Reshaping a minibinder against a translation elongation factor-like protein

The surface this binder covers is a stretch of beta sheet and its adjoining loops, with greasy side chains ringed by polar and charged ones. It belongs to a translation elongation factor-like protein from a Marinimicrobia bacterium. Nothing here has been assayed: every structure and every effect on binding is a model's prediction.

The target: MKEEEIGYVSNFMGNISVVIIEMTSGTLETGDTVHFKGRTTDFSETVSSMQIDHESVDKVKKNDSLGLKVKNKVRKRDKVYKVVD

The starting binder, 93 residues long: GMSAEERELERQLERLRAEAAKVAEKLKRESKDPKLRAVIEELQELHAEVSSFAMLVSFLVTFMFLVGPRLPPELRKRYKEVREEEKRYKAEQ

Structure prediction before any mutation:
């Protein structure tokens, strides 16, 4: 299984389970699987929807800041990888 | 050192932060929606932790994501303009 580092968590809003991801490399599309890794974080999740500034988007790229809902807690500076098989 | 372009971007982001904080306080005071108040309170806690340029950007991105539709359109427009200029500046570095 191969993974590419694509970004990091800049914020997590625990009350509504929304993570803000800063893209640093590559691209991410709806349907991709992301892997969050950090000191207390290690889980994968399929991207079902993404938003930039409250607008739904299907694809994001380097330097985009996106929000998405997640099922588990993440922390600031957790790394985000895209699974590439 | 920080370039003149980066200093100007920081000044514009700081002005946006100050305006966002004012709007957030007004929305919290006037809103009857407990979910909106809770979101704003969490944003105010994040705001209190801002201590660097990167954290300032992160705060504004988060703020615009969560409460953007409730903001005055002019504030949203200025945010988008400054954010696009910041992205262009970073791409050139």
């Amino acid at each position: 299984m191969k993974e590419e580092e694509i970004g990091y968590v800049s914020n997590f809003m625990g009350n509504i389970s929304v993570v803000i991801i800063e893209m640093t490399s590559g691209t991410l599309e709806t349907g991709d699987t992301v892997h969050f890794k950090g000191r207390t974080t290690d889980f994968s999740e399929t991207v079902s929807s993404m938003q930039i500034d409250h607008e739904s988007v299907d694809k994001v790229k380097k330097n985009d800041s996106l929000g998405l809902k997640v099922k588990n807690k993440v922390r600031k500076r957790d790394k985000v990888y895209k699974v590439v098989d | 050192g920080m370039s003149a372009e980066e200093r100007e971007l920081e000044r514009q982001l700081e002005r946006l932060r100050a305006e966002a904080a004012k709007v957030a306080e007004k929305l919290k005071r006037e809103s009857k929606d407990p979910k909106l108040r809770a979101v704003i309170e969490e944003l105010q806690e994040l705001h209190a932790e801002v201590s660097s340029f990167a954290m300032l950007v992160s705060f504004l991105v988060t703020f615009m994501f969560l409460v953007g539709p409730r903001l005055p359109p002019e504030l949203r427009k200025r945010y988008k303009e400054v954010r696009e200029e910041e992205k262009r500046y970073k791409a050139e570095q």

The binder's second helix lies along target M13 and the loop after it, its third crosses the sheet towards target H54, and its fourth reaches target D64 and S65. Each mutant carries swaps in the binder and is compared with the parent sequence, the best design so far.

Should F65→L + L66→A be considered a gain-of-binding mutant? Yes, the predicted gain is large. On the third helix, leucine 65 keeps the phenylalanine's contacts with target I20, Q51 and G67 and its backbone hydrogen bond to target H54, giving up target V18. Alanine 66 only grazes target M13 and loses its own backbone bond to H54. Elsewhere, binder E42 gains a hydrogen bond to the target's N15 backbone, and binder Y79 one to target D53. Smaller side chains may let the helices settle better, though neither swap can be credited alone. Both are carried forward.

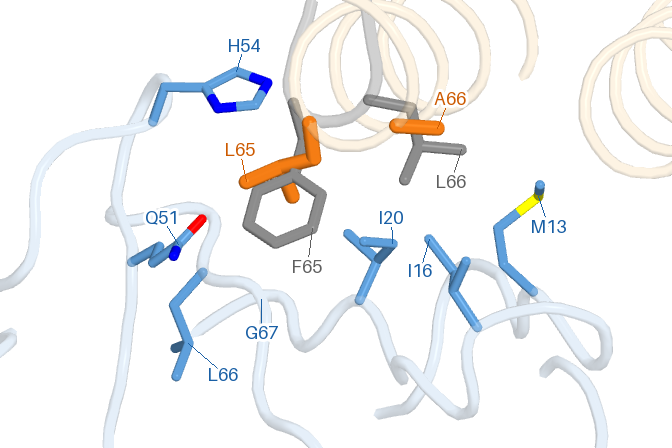
F65→L + L66→A near target M13, I20, Q51 and H54, with old side chains gray, new ones orange and target residues blue. Dashes in these pictures mark polar contacts in a single prediction; the text follows the consensus of the predictions, so the two can differ.

How would you characterise the impact of L46→W + M55→W on the bound state? It is predicted to be strongly destabilised. In the parent sequence, L46 rests against target N11 and M55 skims target K76. The mutant cannot be placed reliably on the target, perhaps because there is too little room for two indole rings.

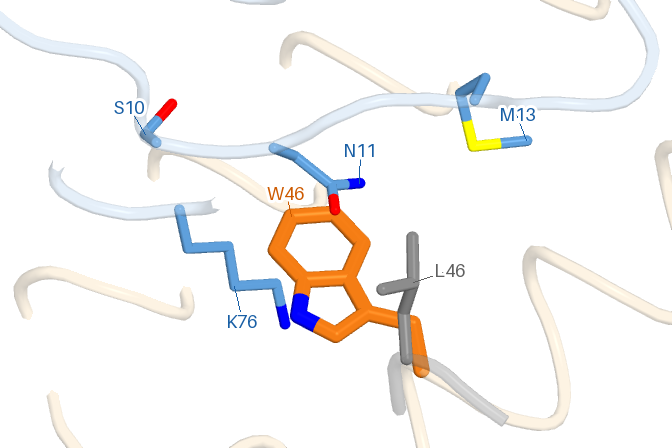
L46→W beside target S10, N11, M13 and K76.

Is A38→K + F59→L predicted to be the better binder here? No, far worse. Binder A38 only brushes target N15, and F59 target N11, yet the mutant has no convincing bound arrangement. Such faint contacts do not explain the loss.

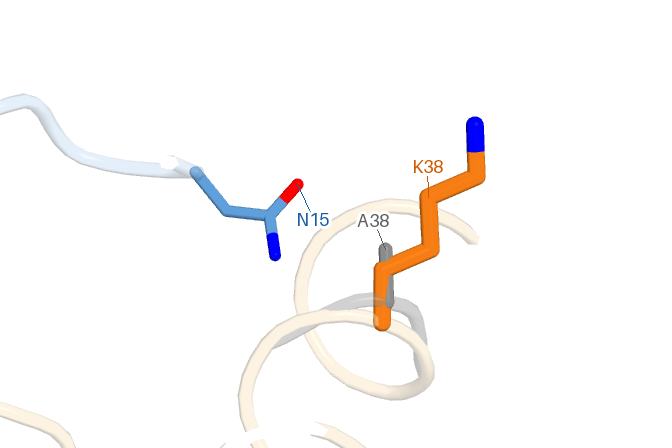
A38→K beside target N15.

How does E10→A compare with the parent sequence in affinity? In the model it matches closely. This first-helix position makes no lasting contact with the target as either glutamate or alanine, which probably explains the indifference. The glutamate stays.

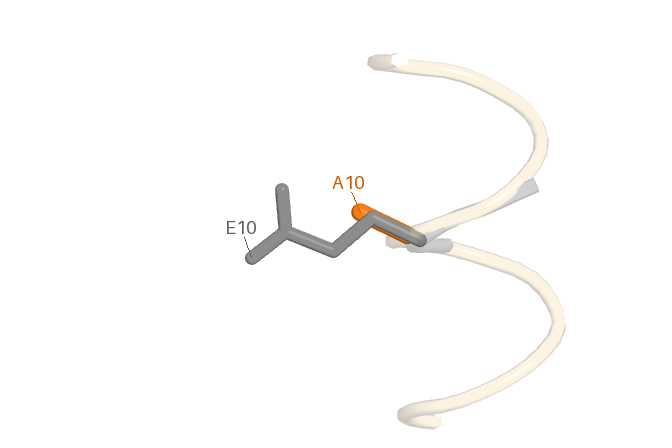
E10→A, with no target residue near enough to draw.

Is the interaction likely to be reinforced by Y79→E + K87→R? No, it is expected to be badly undermined. On the fourth helix, Y79 hydrogen-bonds to target D53 and K87 lies at the edge of target D64. The mutant's placement is uncertain, but a glutamate facing an aspartate could plausibly turn a hydrogen bond into repulsion.

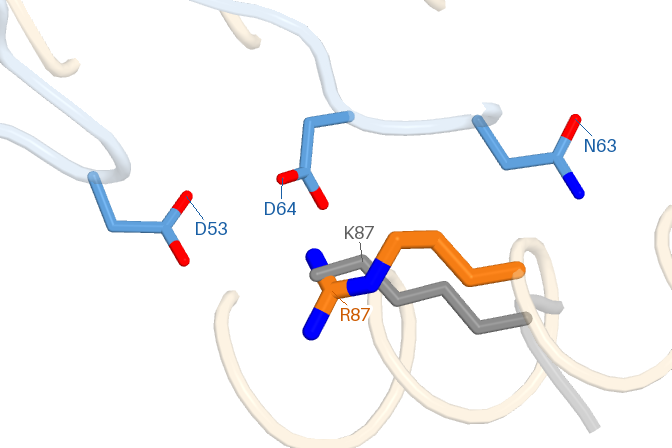
K87→R near target D53, N63 and D64.

Does E42→K + T62→P count as a gain of binding? No, predicted binding drops sharply. Binder E42 hydrogen-bonds to the target's G14–N15 loop, while T62 bonds to target N11 and leans on target M13 and I20. No dependable complex emerges for the mutant. Either swap could be responsible: lysine cannot accept hydrogen bonds as glutamate does, and proline removes a hydroxyl and tends to break helices.

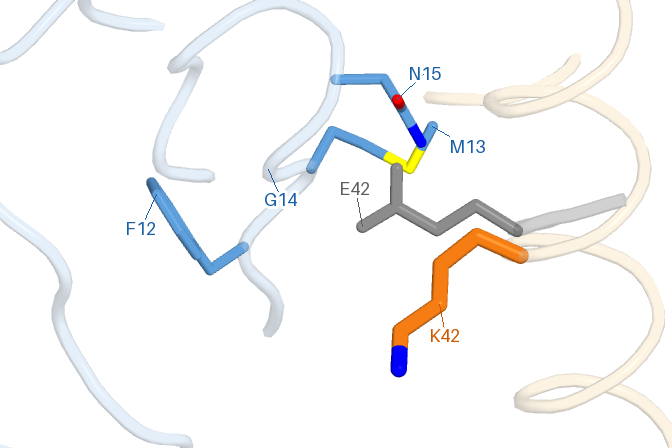
E42→K, overlaid on the parent sequence's structure, with target F12, M13, G14 and N15.

What does Y79→W do to the bound state? The modelled state is essentially unaltered. Tyrosine both presses on target D53 and hydrogen-bonds to it, and tryptophan keeps the bond. One donor appears to stand in for another, and the parent sequence retains tyrosine.

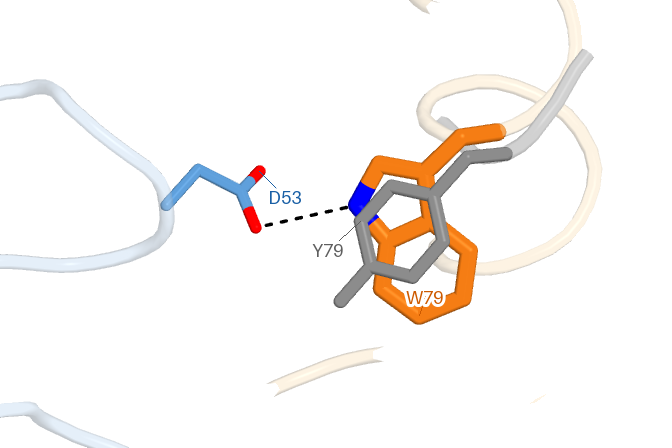
Y79→W beside target D53.

Is E42→K + E49→Q predicted to bind better? No, much worse. These second-helix swaps remove the carboxylate that holds the target's G14–N15 loop and the charge that pairs with target K76, and the model finds no trustworthy fit. Both acids may matter, but this mutant cannot separate them.

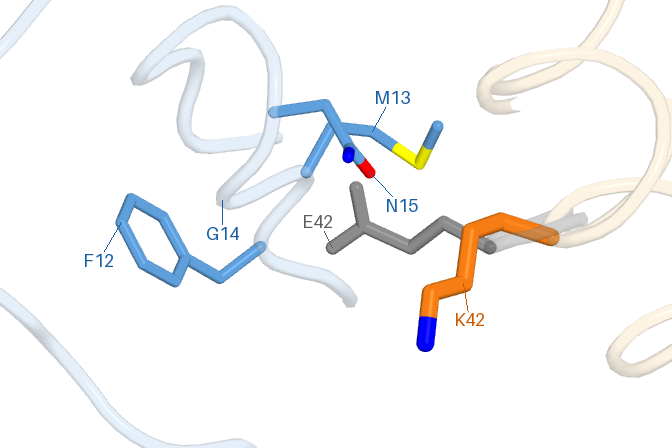
E42→K with target F12, M13, G14 and N15.

Where does V39→H + L43→G stand against the parent sequence? Its computed affinity falls far short. Binder L43 sits against target M13, with V39 at the fringe of the same patch. The mutant has no well-defined position on the target. Glycine probably uncovers the methionine and loosens the helix, and histidine may fit poorly next door.

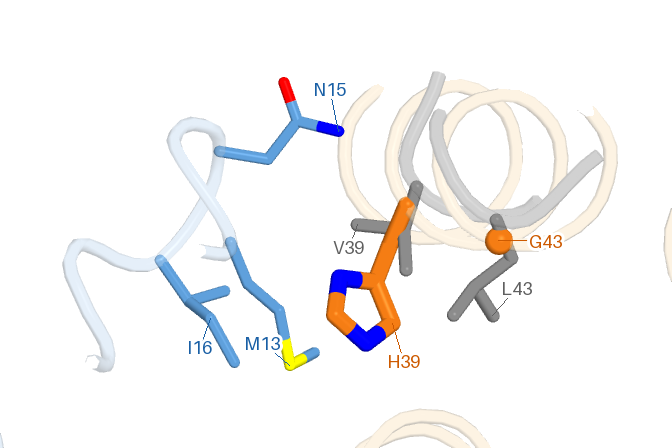
V39→H + L43→G near target M13, N15 and I16.

Is G68→A + Y79→F likely to reinforce the interaction? No, it is predicted to weaken it. Alanine 68 makes fuller contact with target H54 than glycine does, but phenylalanine 79 has no hydroxyl, loses the hydrogen bond to target D53 and scarcely reaches that residue. The missing donor is a reasonable suspect, although the swaps come together.

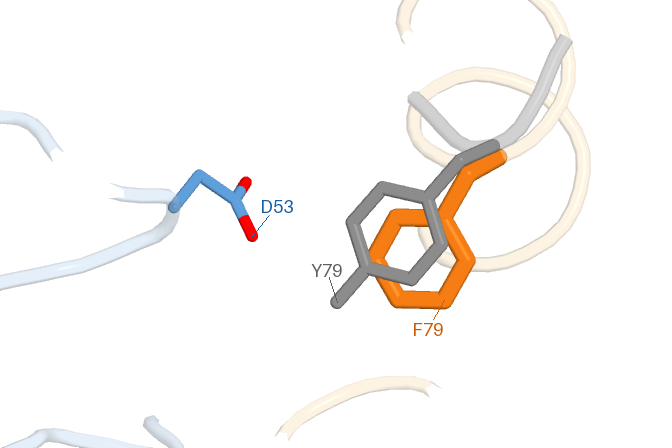
Y79→F beside target D53.

Should we call V61→A + R88→K a gain-of-binding mutant? Yes, it gains predicted binding. Alanine 61, on the third helix, eases off target S65, where valine rests, and position 88 has no persistent target contact before or after. Binder S58 gains a hydrogen bond to target E22, and R83 one to the target's N63 backbone. In exchange, S58 loses its backbone bond to target N11, L65 its contact with target I20, and Y79 its bond to target D53. The smaller residue may let the binder shift on the sheet. Both swaps enter the parent sequence.

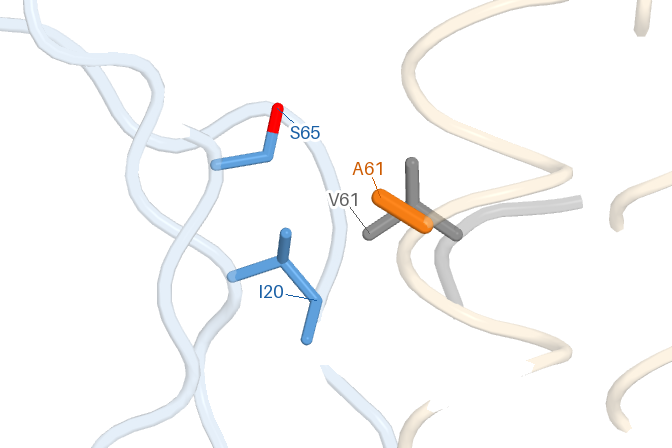
V61→A near target I20 and S65.

How does P69→Y + A91→N affect the bound state? The model has it heavily destabilised. Binder P69 nestles against target H54, while A91 hardly meets target N63. With no reliable structure for the mutant, we can only suspect that a tyrosine is too bulky beside the histidine.

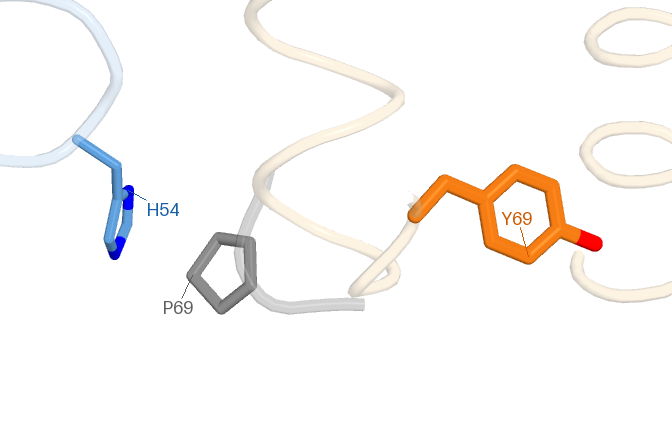
P69→Y, overlaid on the parent sequence's structure, with target H54.

Is E42→V + L65→I the better predicted binder? No, it is far worse. Valine 42 still touches target M13 but forfeits the hydrogen bonds to target G14 and N15. Isoleucine 65 keeps target G67 and the backbone bond to target H54, while trading target V18 and Q51 for target I20 and L66. The released loop looks the likelier cause, though the repacking may contribute.

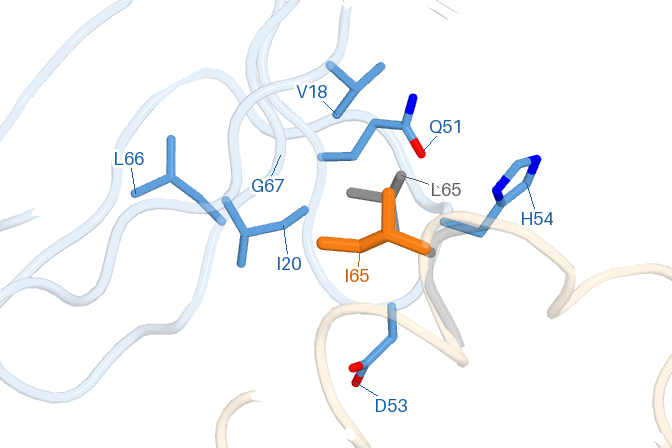
L65→I among target V18, I20, Q51, H54, L66 and G67.

How does the affinity of E42→V + K90→H compare with that of the parent sequence? It is predicted to fall well below it. Valine again drops the loop bonds, and now only skims target M13. Histidine 90 loses the lysine's marginal contact with target N63, and binder A66 moves against M13. Every mutant lacking E42 fares badly, whatever its second swap, which implicates the glutamate without isolating it.

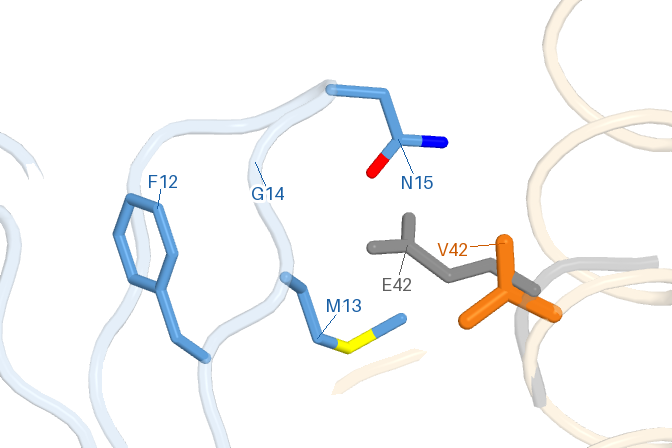
E42→V with target F12, M13, G14 and N15.

Is Y79→W likely to reinforce the interaction in the present parent sequence? Yes, the model expects it to. Here tyrosine touches target D53 without bonding to it, and tryptophan restores the hydrogen bond. Binder L65 also regains target I20 while leaving target G67. The swap that was neutral earlier probably helps now because there is a missing bond to supply. It is carried forward.

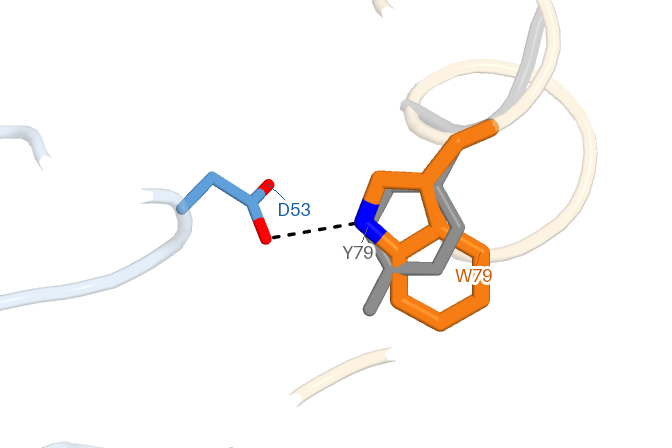
Y79→W next to target D53.

Should W79→L be considered a gain of binding? No, the predicted loss is large. Leucine has no side-chain donor and makes no stable contact with the target. Binder R83 abandons target N63 and S65 for a salt bridge with target D53, M64 also meets D53, and K87 comes off target N63. This single swap suggests that position 79 helps hold the fourth helix's other contacts in place.

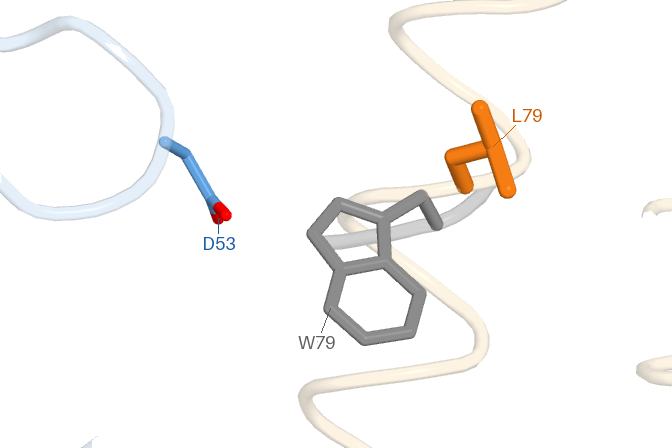
W79→L beside target D53.

How would you describe the effect of S58→N + R83→H on the bound state? It is computed to be greatly destabilised. Asparagine 58 loses the serine's hydrogen bond to target E22 and only brushes the sheet. Histidine 83, shorter than arginine, loses the bonds to target N63 and S65. A new contact between binder L65 and target I52 apparently cannot compensate, and the blame cannot be divided.

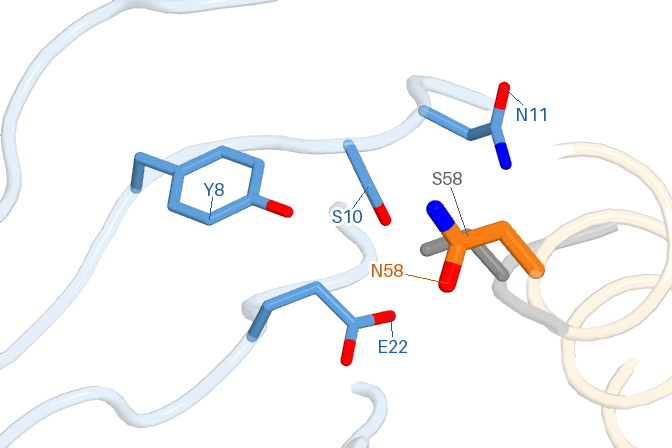
S58→N near target Y8, S10, N11 and E22.

The best design overall carries V61→A + F65→L + L66→A + Y79→W + R88→K. It is predicted to bind far better than the starting binder, with a confidently modelled interface.

Its sequence: GMSAEERELERQLERLRAEAAKVAEKLKRESKDPKLRAVIEELQELHAEVSSFAMLVSFLATFMLAVGPRLPPELRKRWKEVREEEKKYKAEQ

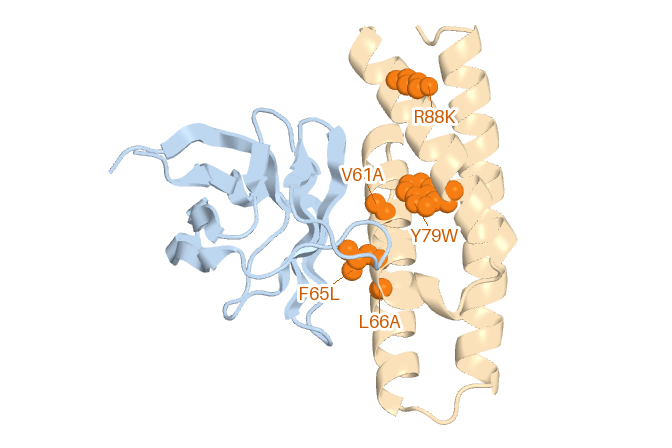
The whole final complex, with the target pale blue, the binder pale orange and side chains that differ from the start as orange spheres.

What, then, does this target want from a binder? At the centre, the predictions favor moderate, mostly nonpolar side chains: binder L43 on target M13, L46 on target N11, T62 over target M13 and I20 with a hydrogen bond to N11, L65 on target I20 and Q51, and P69 against target H54. Small alanines suit binder positions 61 and 66, though each arrives with a partner swap.

Around the rim, they favor matched polar groups. These are an acid at binder 42 for the target's G14–N15 loop, another at 49 for target K76, serine at 58 for target E22, an aromatic hydrogen-bond donor at 79 for target D53, arginine at 83 for target N63 and S65, and lysines at 80 and 87 for target E55 and D64. The most direct warning is against leucine at 79. The paired swaps also argue against giving up E42, putting an acid opposite target D53, adding large rings at binder 46, 55 or 69, and placing glycine at 43 or proline at 62.